Engineer: The target is a ribbon-helix-helix domain-containing protein from Alphaproteobacteria: MNRPLKRSFRIRGHRTSLSLEEPFWEALREIADSENKTLAGLVAEIDAKRNATASGLSGAIRVFILDHYRRRYRDDM

The starting binder is a nanobody: DVQLQASGGGSVQAGGSLRLSCVASQNIKPMPIVGWYRQVPGSQRERVALIIIVLAEYAGSVEGRFTISRDNAKNSIYLQMNNLKPEDSAVYYCRAAKNSPYWGQGTQVTVSS

Predicted starting complex, target first:
Amino acid sequence: MNRPLKRSFRIRGHRTSLSLEEPFWEALREIADSENKTLAGLVAEIDAKRNATASGLSGAIRVFILDHYRRRYRDDM
Amino acid sequence: DVQLQASGGGSVQAGGSLRLSCVASQNIKPMPIVGWYRQVPGSQRERVALIIIVLAEYAGSVEGRFTISRDNAKNSIYLQMNNLKPEDSAVYYCRAAKNSPYWGQGTQVTVSS
Repeated sequence: MNRPLKRSFRIRGHRTSLSLEEPFWEALREIADSENKTLAGLVAEIDAKRNATASGLSGAIRVFILDHYRRRYRDDM
Repeated sequence: DVQLQASGGGSVQAGGSLRLSCVASQNIKPMPIVGWYRQVPGSQRERVALIIIVLAEYAGSVEGRFTISRDNAKNSIYLQMNNLKPEDSAVYYCRAAKNSPYWGQGTQVTVSS
């Protein structure tokens, strides 16, 4: 069972907490490494690009990860 | 290299069920995308079901009837197919991907009316 795991980051001077299931943490770390970014840096980018009125940052990150792999899958075709 | 071995195909009457299995030669835990595709002769291979990270997605024609699952401990990917229809007849291929895709050899499913 994949329960969400909480981790805290400092983003633009603020402490921000995220809860993601371990497979999502692993995927986010892998994406960050492939783009030569820190995990916190990638999270900050995602946070900066999301709609200010949208729901939580954790949800935005899950969508980012899924979209990242959906694009790679289409490129394989 | 990862080798995928698909099995579980066969002949069944409409309304019946089959369970396809796909066993990988290596650990598939690090593979974020797994799925099942199908192809009839003369047509493009079509996507049937995927798991992306933990989320399952299905072709509309099979939603509610088919269930994809993965068991990382057994290095296996499954497709439970219920309420089979003649139009589900095809060769079914499993796929696992991270940086590059790996394909199974296919298993034939034949549904008679």

Where do they meet?

Analyst: Mostly on the target's helices, where Pro23, Phe24, Leu66, Tyr69 and Tyr73 offer nonpolar surface, with charged Glu30, Arg70 and the loop residue Asp76 nearby. Numbering is sequential along each chain and follows no antibody scheme. Every structure and outcome here is computed by a prediction model, and none is measured.

Engineer: Call the best binder so far the parent sequence. Does isoleucine in place of its Pro32 do anything to binding?

Analyst: Not really, it's predicted to be neutral, so the parent sequence stays. This CDR1 position keeps target Tyr69 and adds Glu30, but contacts disappear elsewhere, including binder Ile53 against Tyr69, perhaps cancelling the gain.

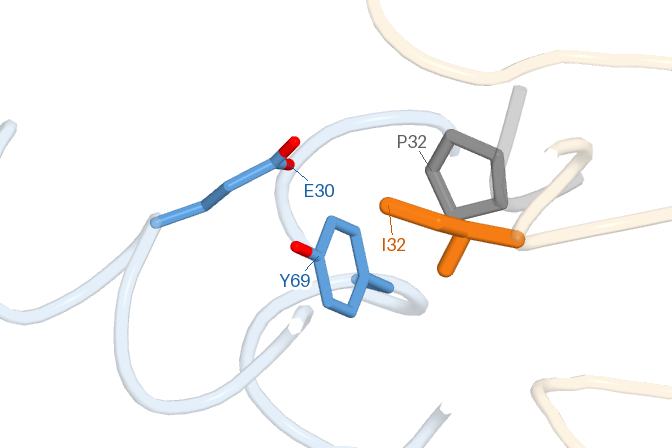
Isoleucine (orange) in place of Pro32 (gray), with target Glu30 and Tyr69 (blue). Only one of the repeated predictions is pictured each time, with dashes for its possible hydrogen bonds; the discussion ignores those that don't recur across predictions.

Engineer: Evaluate asparagine in place of Ile33, with valine in place of Leu50.

Analyst: It probably underperforms the parent sequence, and the model cannot place it reliably. Ile33 in CDR1 lies against target Tyr69 and Tyr73, while Leu50 in CDR2 has no steady contact. A polar amide may suit those rings poorly, though either substitution could be responsible.

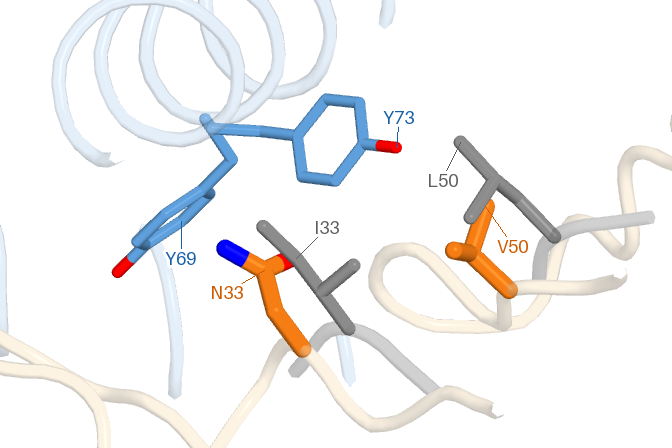
Asparagine in place of Ile33 and valine in place of Leu50, with target Tyr69 and Tyr73.

Engineer: Up, down or flat: methionine in place of Ile53?

Analyst: Down, in the prediction, with no dependable binding arrangement. Ile53 in CDR2 nestles among target Pro23, Phe24, Ile65 and Tyr69. Methionine is also hydrophobic, so its longer, unbranched shape is the likely problem.

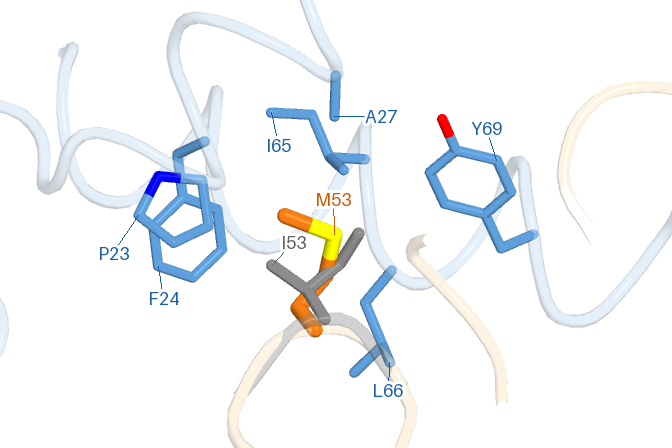
Methionine in place of Ile53, with target Pro23, Phe24, Ile65 and Tyr69.

Engineer: Does glycine in place of Pro32, with glutamine in place of Arg95, affect binding?

Analyst: Yes, it's predicted to weaken it, leaving the binder's placement uncertain. Glutamine cannot keep the salt bridge from CDR3's Arg95 to target Asp76, and glycine removes the ring that meets target Tyr69. The trial doesn't separate these losses.

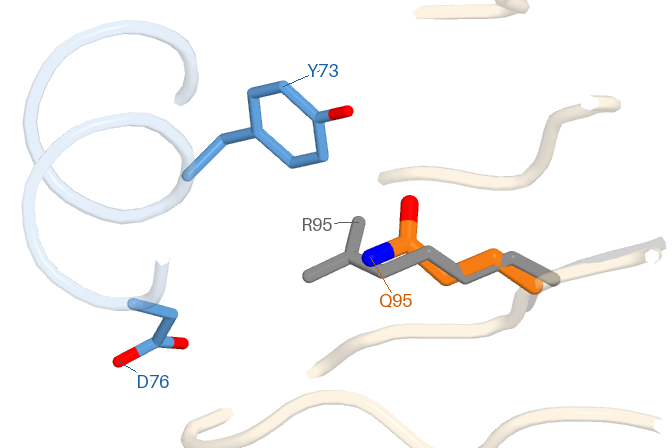
Glutamine in place of Arg95, with target Tyr73 and Asp76.

Engineer: Evaluate lysine in place of Ile52, serine in place of Ile53 and methionine in place of Arg95.

Analyst: It probably falls short of the parent sequence, and no reliable complex emerges. Ile52 in CDR2 rests on target Leu66 and Arg70. Both isoleucines turn polar and the bridge to target Asp76 goes, so several causes are plausible.

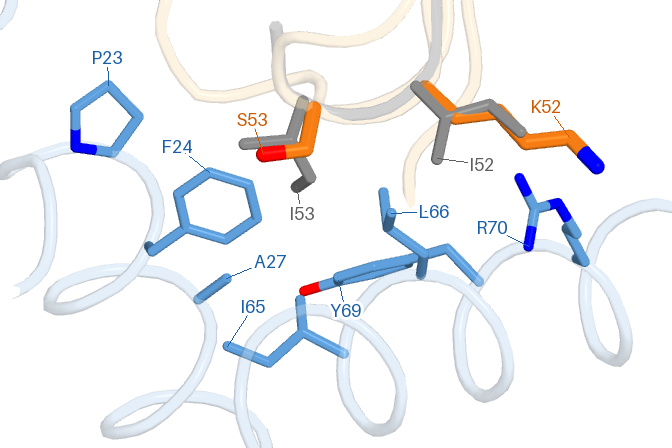
Lysine in place of Ile52 and serine in place of Ile53, overlaid on the parent's pose, with target Phe24, Leu66 and Arg70.

Engineer: Up, down or flat: isoleucine in place of Glu57?

Analyst: Down, as modelled, without a settled placement. Glu57 in CDR2 forms a salt bridge with target Arg70. Isoleucine cannot, which suggests that this charge pair matters.

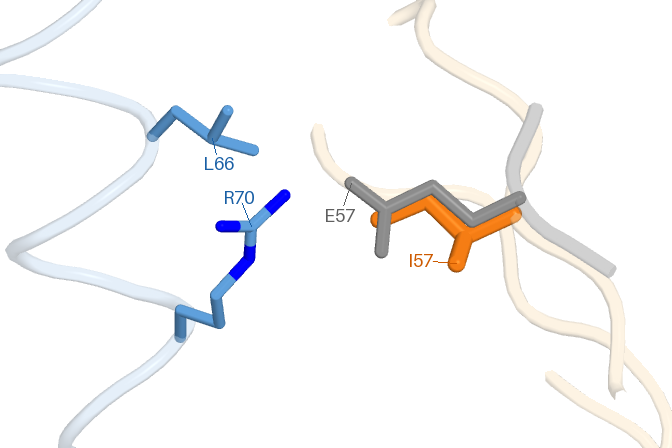
Isoleucine in place of Glu57, with target Leu66 and Arg70.

Engineer: Does phenylalanine in place of Val54 do anything?

Analyst: Not really, predicted binding is about the same, so the starting design remains the parent sequence. This CDR2 position keeps target Pro23 and Phe24 and reaches Met1 and Glu21. Touching more of the target brings no clear benefit here.

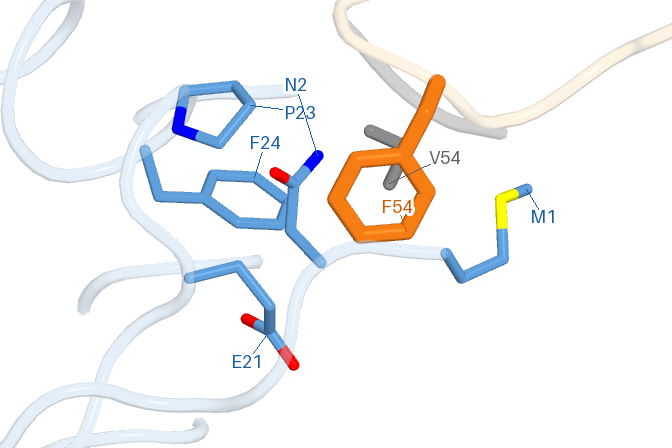
Phenylalanine in place of Val54, with target Met1, Glu21, Pro23 and Phe24.

Engineer: Evaluate valine in place of Ile33, with aspartate in place of Pro101.

Analyst: It probably outperforms the parent sequence, and both substitutions carry forward. Valine retains target Tyr69 and Tyr73. In CDR3, aspartate trades proline's contact with target Asp76 for a normally unfavorable meeting of like charges. Gains elsewhere may compensate: binder Tyr37 hydrogen-bonds to the backbone of target Tyr73, and binder Arg47 and Ile52 reach target Arg74 and Tyr69, respectively.

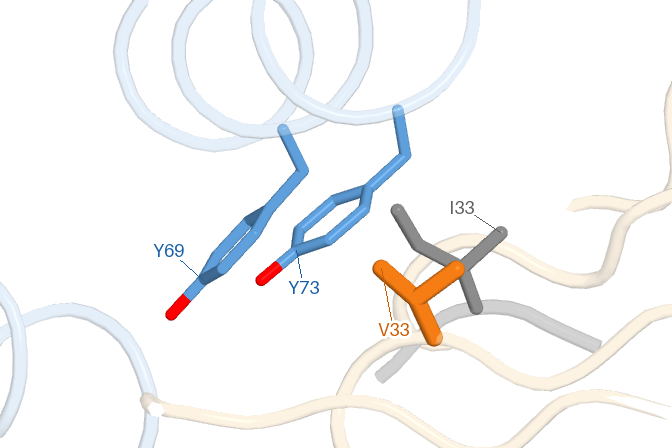
Valine in place of Ile33, with target Tyr69 and Tyr73.

Engineer: Up, down or flat: leucine in place of Lys29, glycine in place of Ile53 and alanine in place of Val54?

Analyst: Far down, by prediction, with no trustworthy complex. Lys29 in CDR1 has no steady partner, but positions 53 and 54 cover target Pro23 and Phe24. Shrinking both plausibly uncovers that patch, though no substitution is isolated.

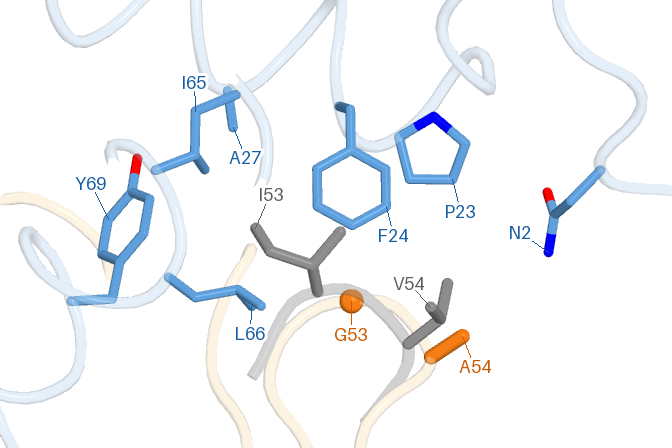
Glycine in place of Ile53 and alanine in place of Val54, overlaid on the parent's pose, with target Pro23, Phe24 and Tyr69.

Engineer: Does proline in place of Val33 change binding?

Analyst: Yes, it's expected to weaken it greatly, and the binder's position becomes unclear. Proline restricts the backbone and lacks an amide hydrogen, so it may distort the segment facing target Tyr69 and Tyr73.

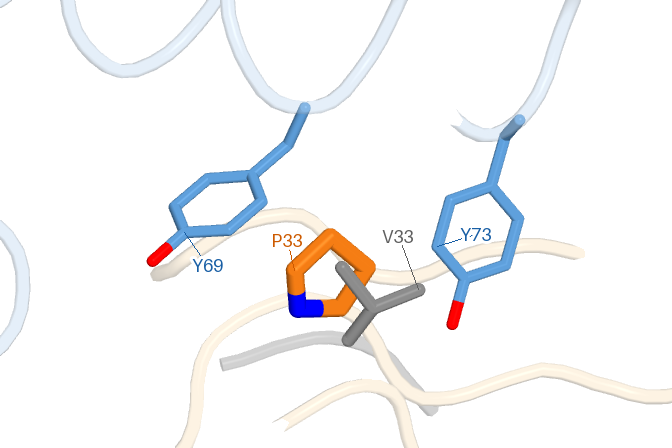
Proline in place of Val33, with target Tyr69 and Tyr73.

Engineer: Evaluate histidine in place of Pro32, valine in place of Ile53 and isoleucine in place of Val54.

Analyst: It probably beats the parent sequence, and all three are kept. Histidine retains target Tyr69, adds Glu26 and Ala27, and hydrogen-bonds to Glu30. Valine gives up target Ile65 and Leu66 but holds Pro23, Phe24 and Tyr69, while isoleucine extends to target Asn2 and Glu21. The wider coverage may help, but credit belongs to the set.

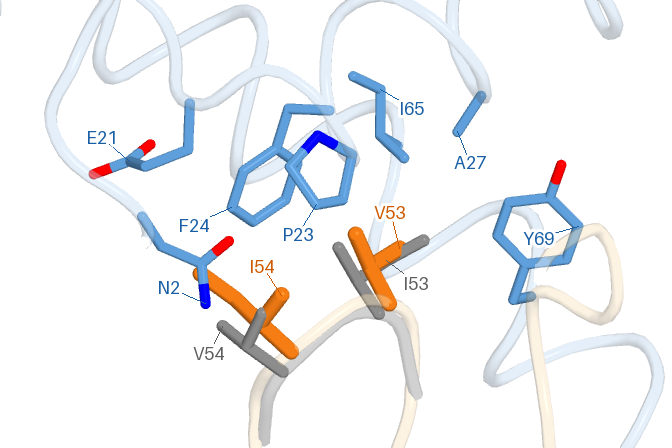
Valine in place of Ile53 and isoleucine in place of Val54, with target Glu21, Pro23, Phe24 and Tyr69.

Engineer: Up, down or flat: serine in place of Lys98?

Analyst: Up, in the model, and it joins the parent sequence. This CDR3 position exchanges a salt bridge with target Glu30 for a hydrogen bond, keeping its backbone hydrogen bond to Tyr73. Binder Lys29 now pairs with target Glu26, and binder Asn99 meets Glu30. The smaller side chain may let its neighbors settle closer.

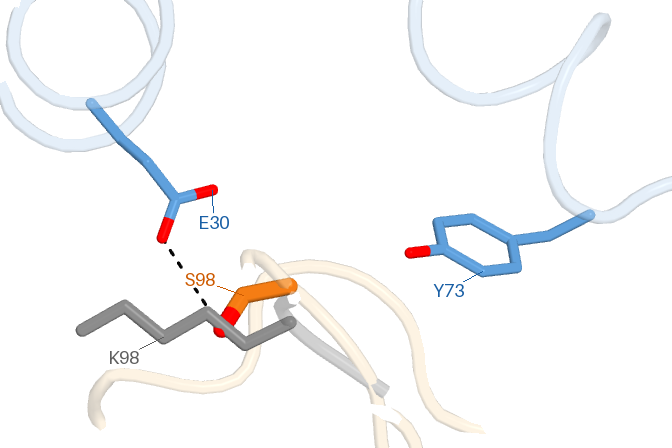
Serine in place of Lys98, with target Glu30 and Tyr73.

Engineer: Do tyrosine in place of His32, methionine in place of Leu55 and serine in place of Asp101 do anything?

Analyst: Yes, together they weaken predicted binding. Position 32 keeps the same partners, 55 in CDR2 still meets target Leu66, and 101 still grazes target Tyr73. The contacts don't explain the decline.

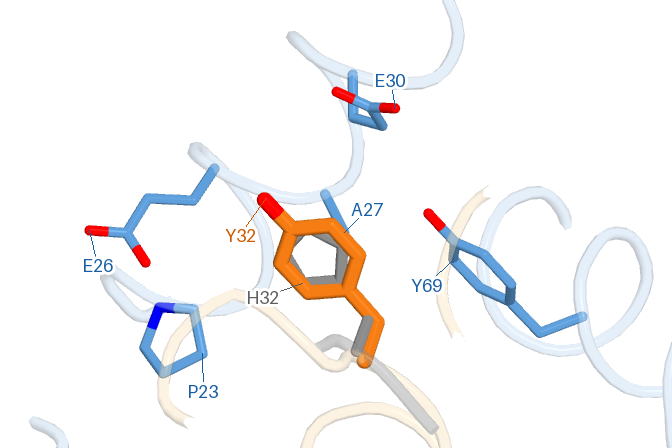
Tyrosine in place of His32, with target Glu26, Ala27, Glu30 and Tyr69.

Engineer: Evaluate arginine in place of Lys29, with threonine in place of Ile52.

Analyst: It probably underperforms the parent sequence by a wide margin, and its placement is unresolved. Arginine preserves the charge that pairs with target Glu26, whereas threonine offers less nonpolar surface to target Leu66, Tyr69 and Arg70. That makes position 52 the likelier cause, though unproven.

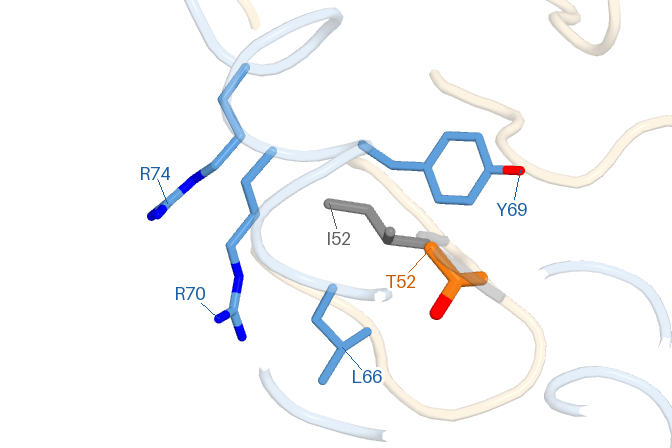
Threonine in place of Ile52, overlaid on the parent's pose, with target Leu66, Tyr69 and Arg70.

Engineer: Up, down or flat: lysine in place of Asn99, with glycine in place of Ser100?

Analyst: Up, as computed, and both carry forward. Lysine only brushes target Glu30, which asparagine rests against, and glycine skims target Tyr73, where serine has no steady contact. Binder Ser98 gains target Tyr69, so the benefit may come indirectly from CDR3's shape.

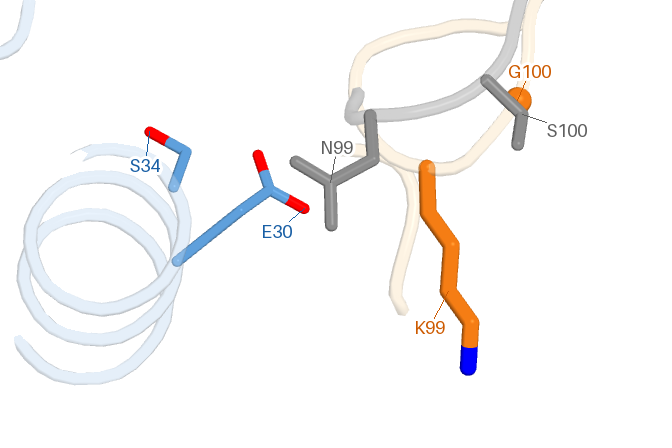
Lysine in place of Asn99 and glycine in place of Ser100, with target Glu30 and Ser34.

Engineer: Does methionine in place of Ile52, with asparagine in place of Lys99, affect binding?

Analyst: Yes, it's predicted to weaken it sharply. Methionine keeps target Tyr69 and Arg70 but loses Leu66. Binder Ser98 also loses target Tyr69 and its backbone hydrogen bond to Tyr73. Either substitution could contribute.

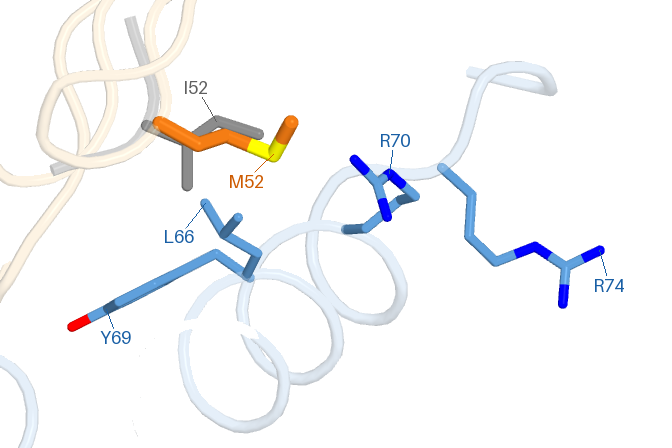
Methionine in place of Ile52, with target Leu66, Tyr69 and Arg70.

Engineer: Which design comes out best?

Analyst: The parent sequence with Lys99 and Gly100, predicted to be far better than the start, with a confidently modelled interface: DVQLQASGGGSVQAGGSLRLSCVASQNIKPMHVVGWYRQVPGSQRERVALIIVILAEYAGSVEGRFTISRDNAKNSIYLQMNNLKPEDSAVYYCRAASKGDYWGQGTQVTVSS

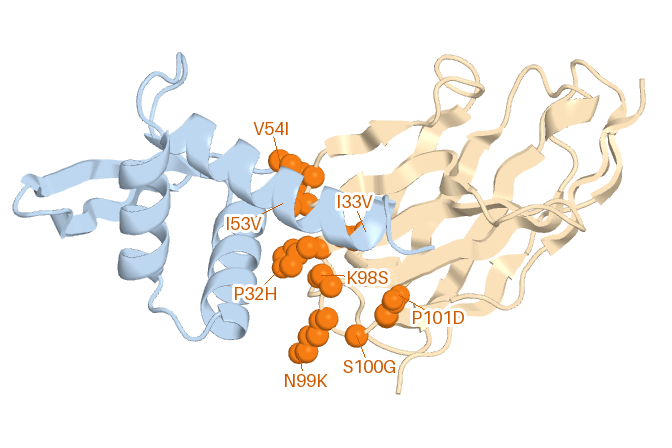
The final complex, with the target pale blue, the binder pale orange and side chains that differ from the start as orange spheres.

Engineer: What does this target want from a binder?

Analyst: The predictions favor branched hydrophobic side chains at the center: binder Val33 on target Tyr69 and Tyr73, binder Ile52 and Leu55 on target Leu66, and binder Val53 and Ile54 over target Pro23 and Phe24. Around these, they favor binder Glu57 opposite target Arg70 and Arg74, binder Arg95 opposite target Asp76, and a small hydrogen-bonding serine at 98 beside target Glu30. Binder His32, Asp101, Lys99 and Gly100 have support only in combinations.

They disfavor methionine at 53, proline at 33 and a hydrophobic replacement for Glu57. Combinations that put polar residues at 33, 52 or 53, or strip the side chains at 53 and 54, also fare poorly, and extra contacts alone don't guarantee better predicted binding.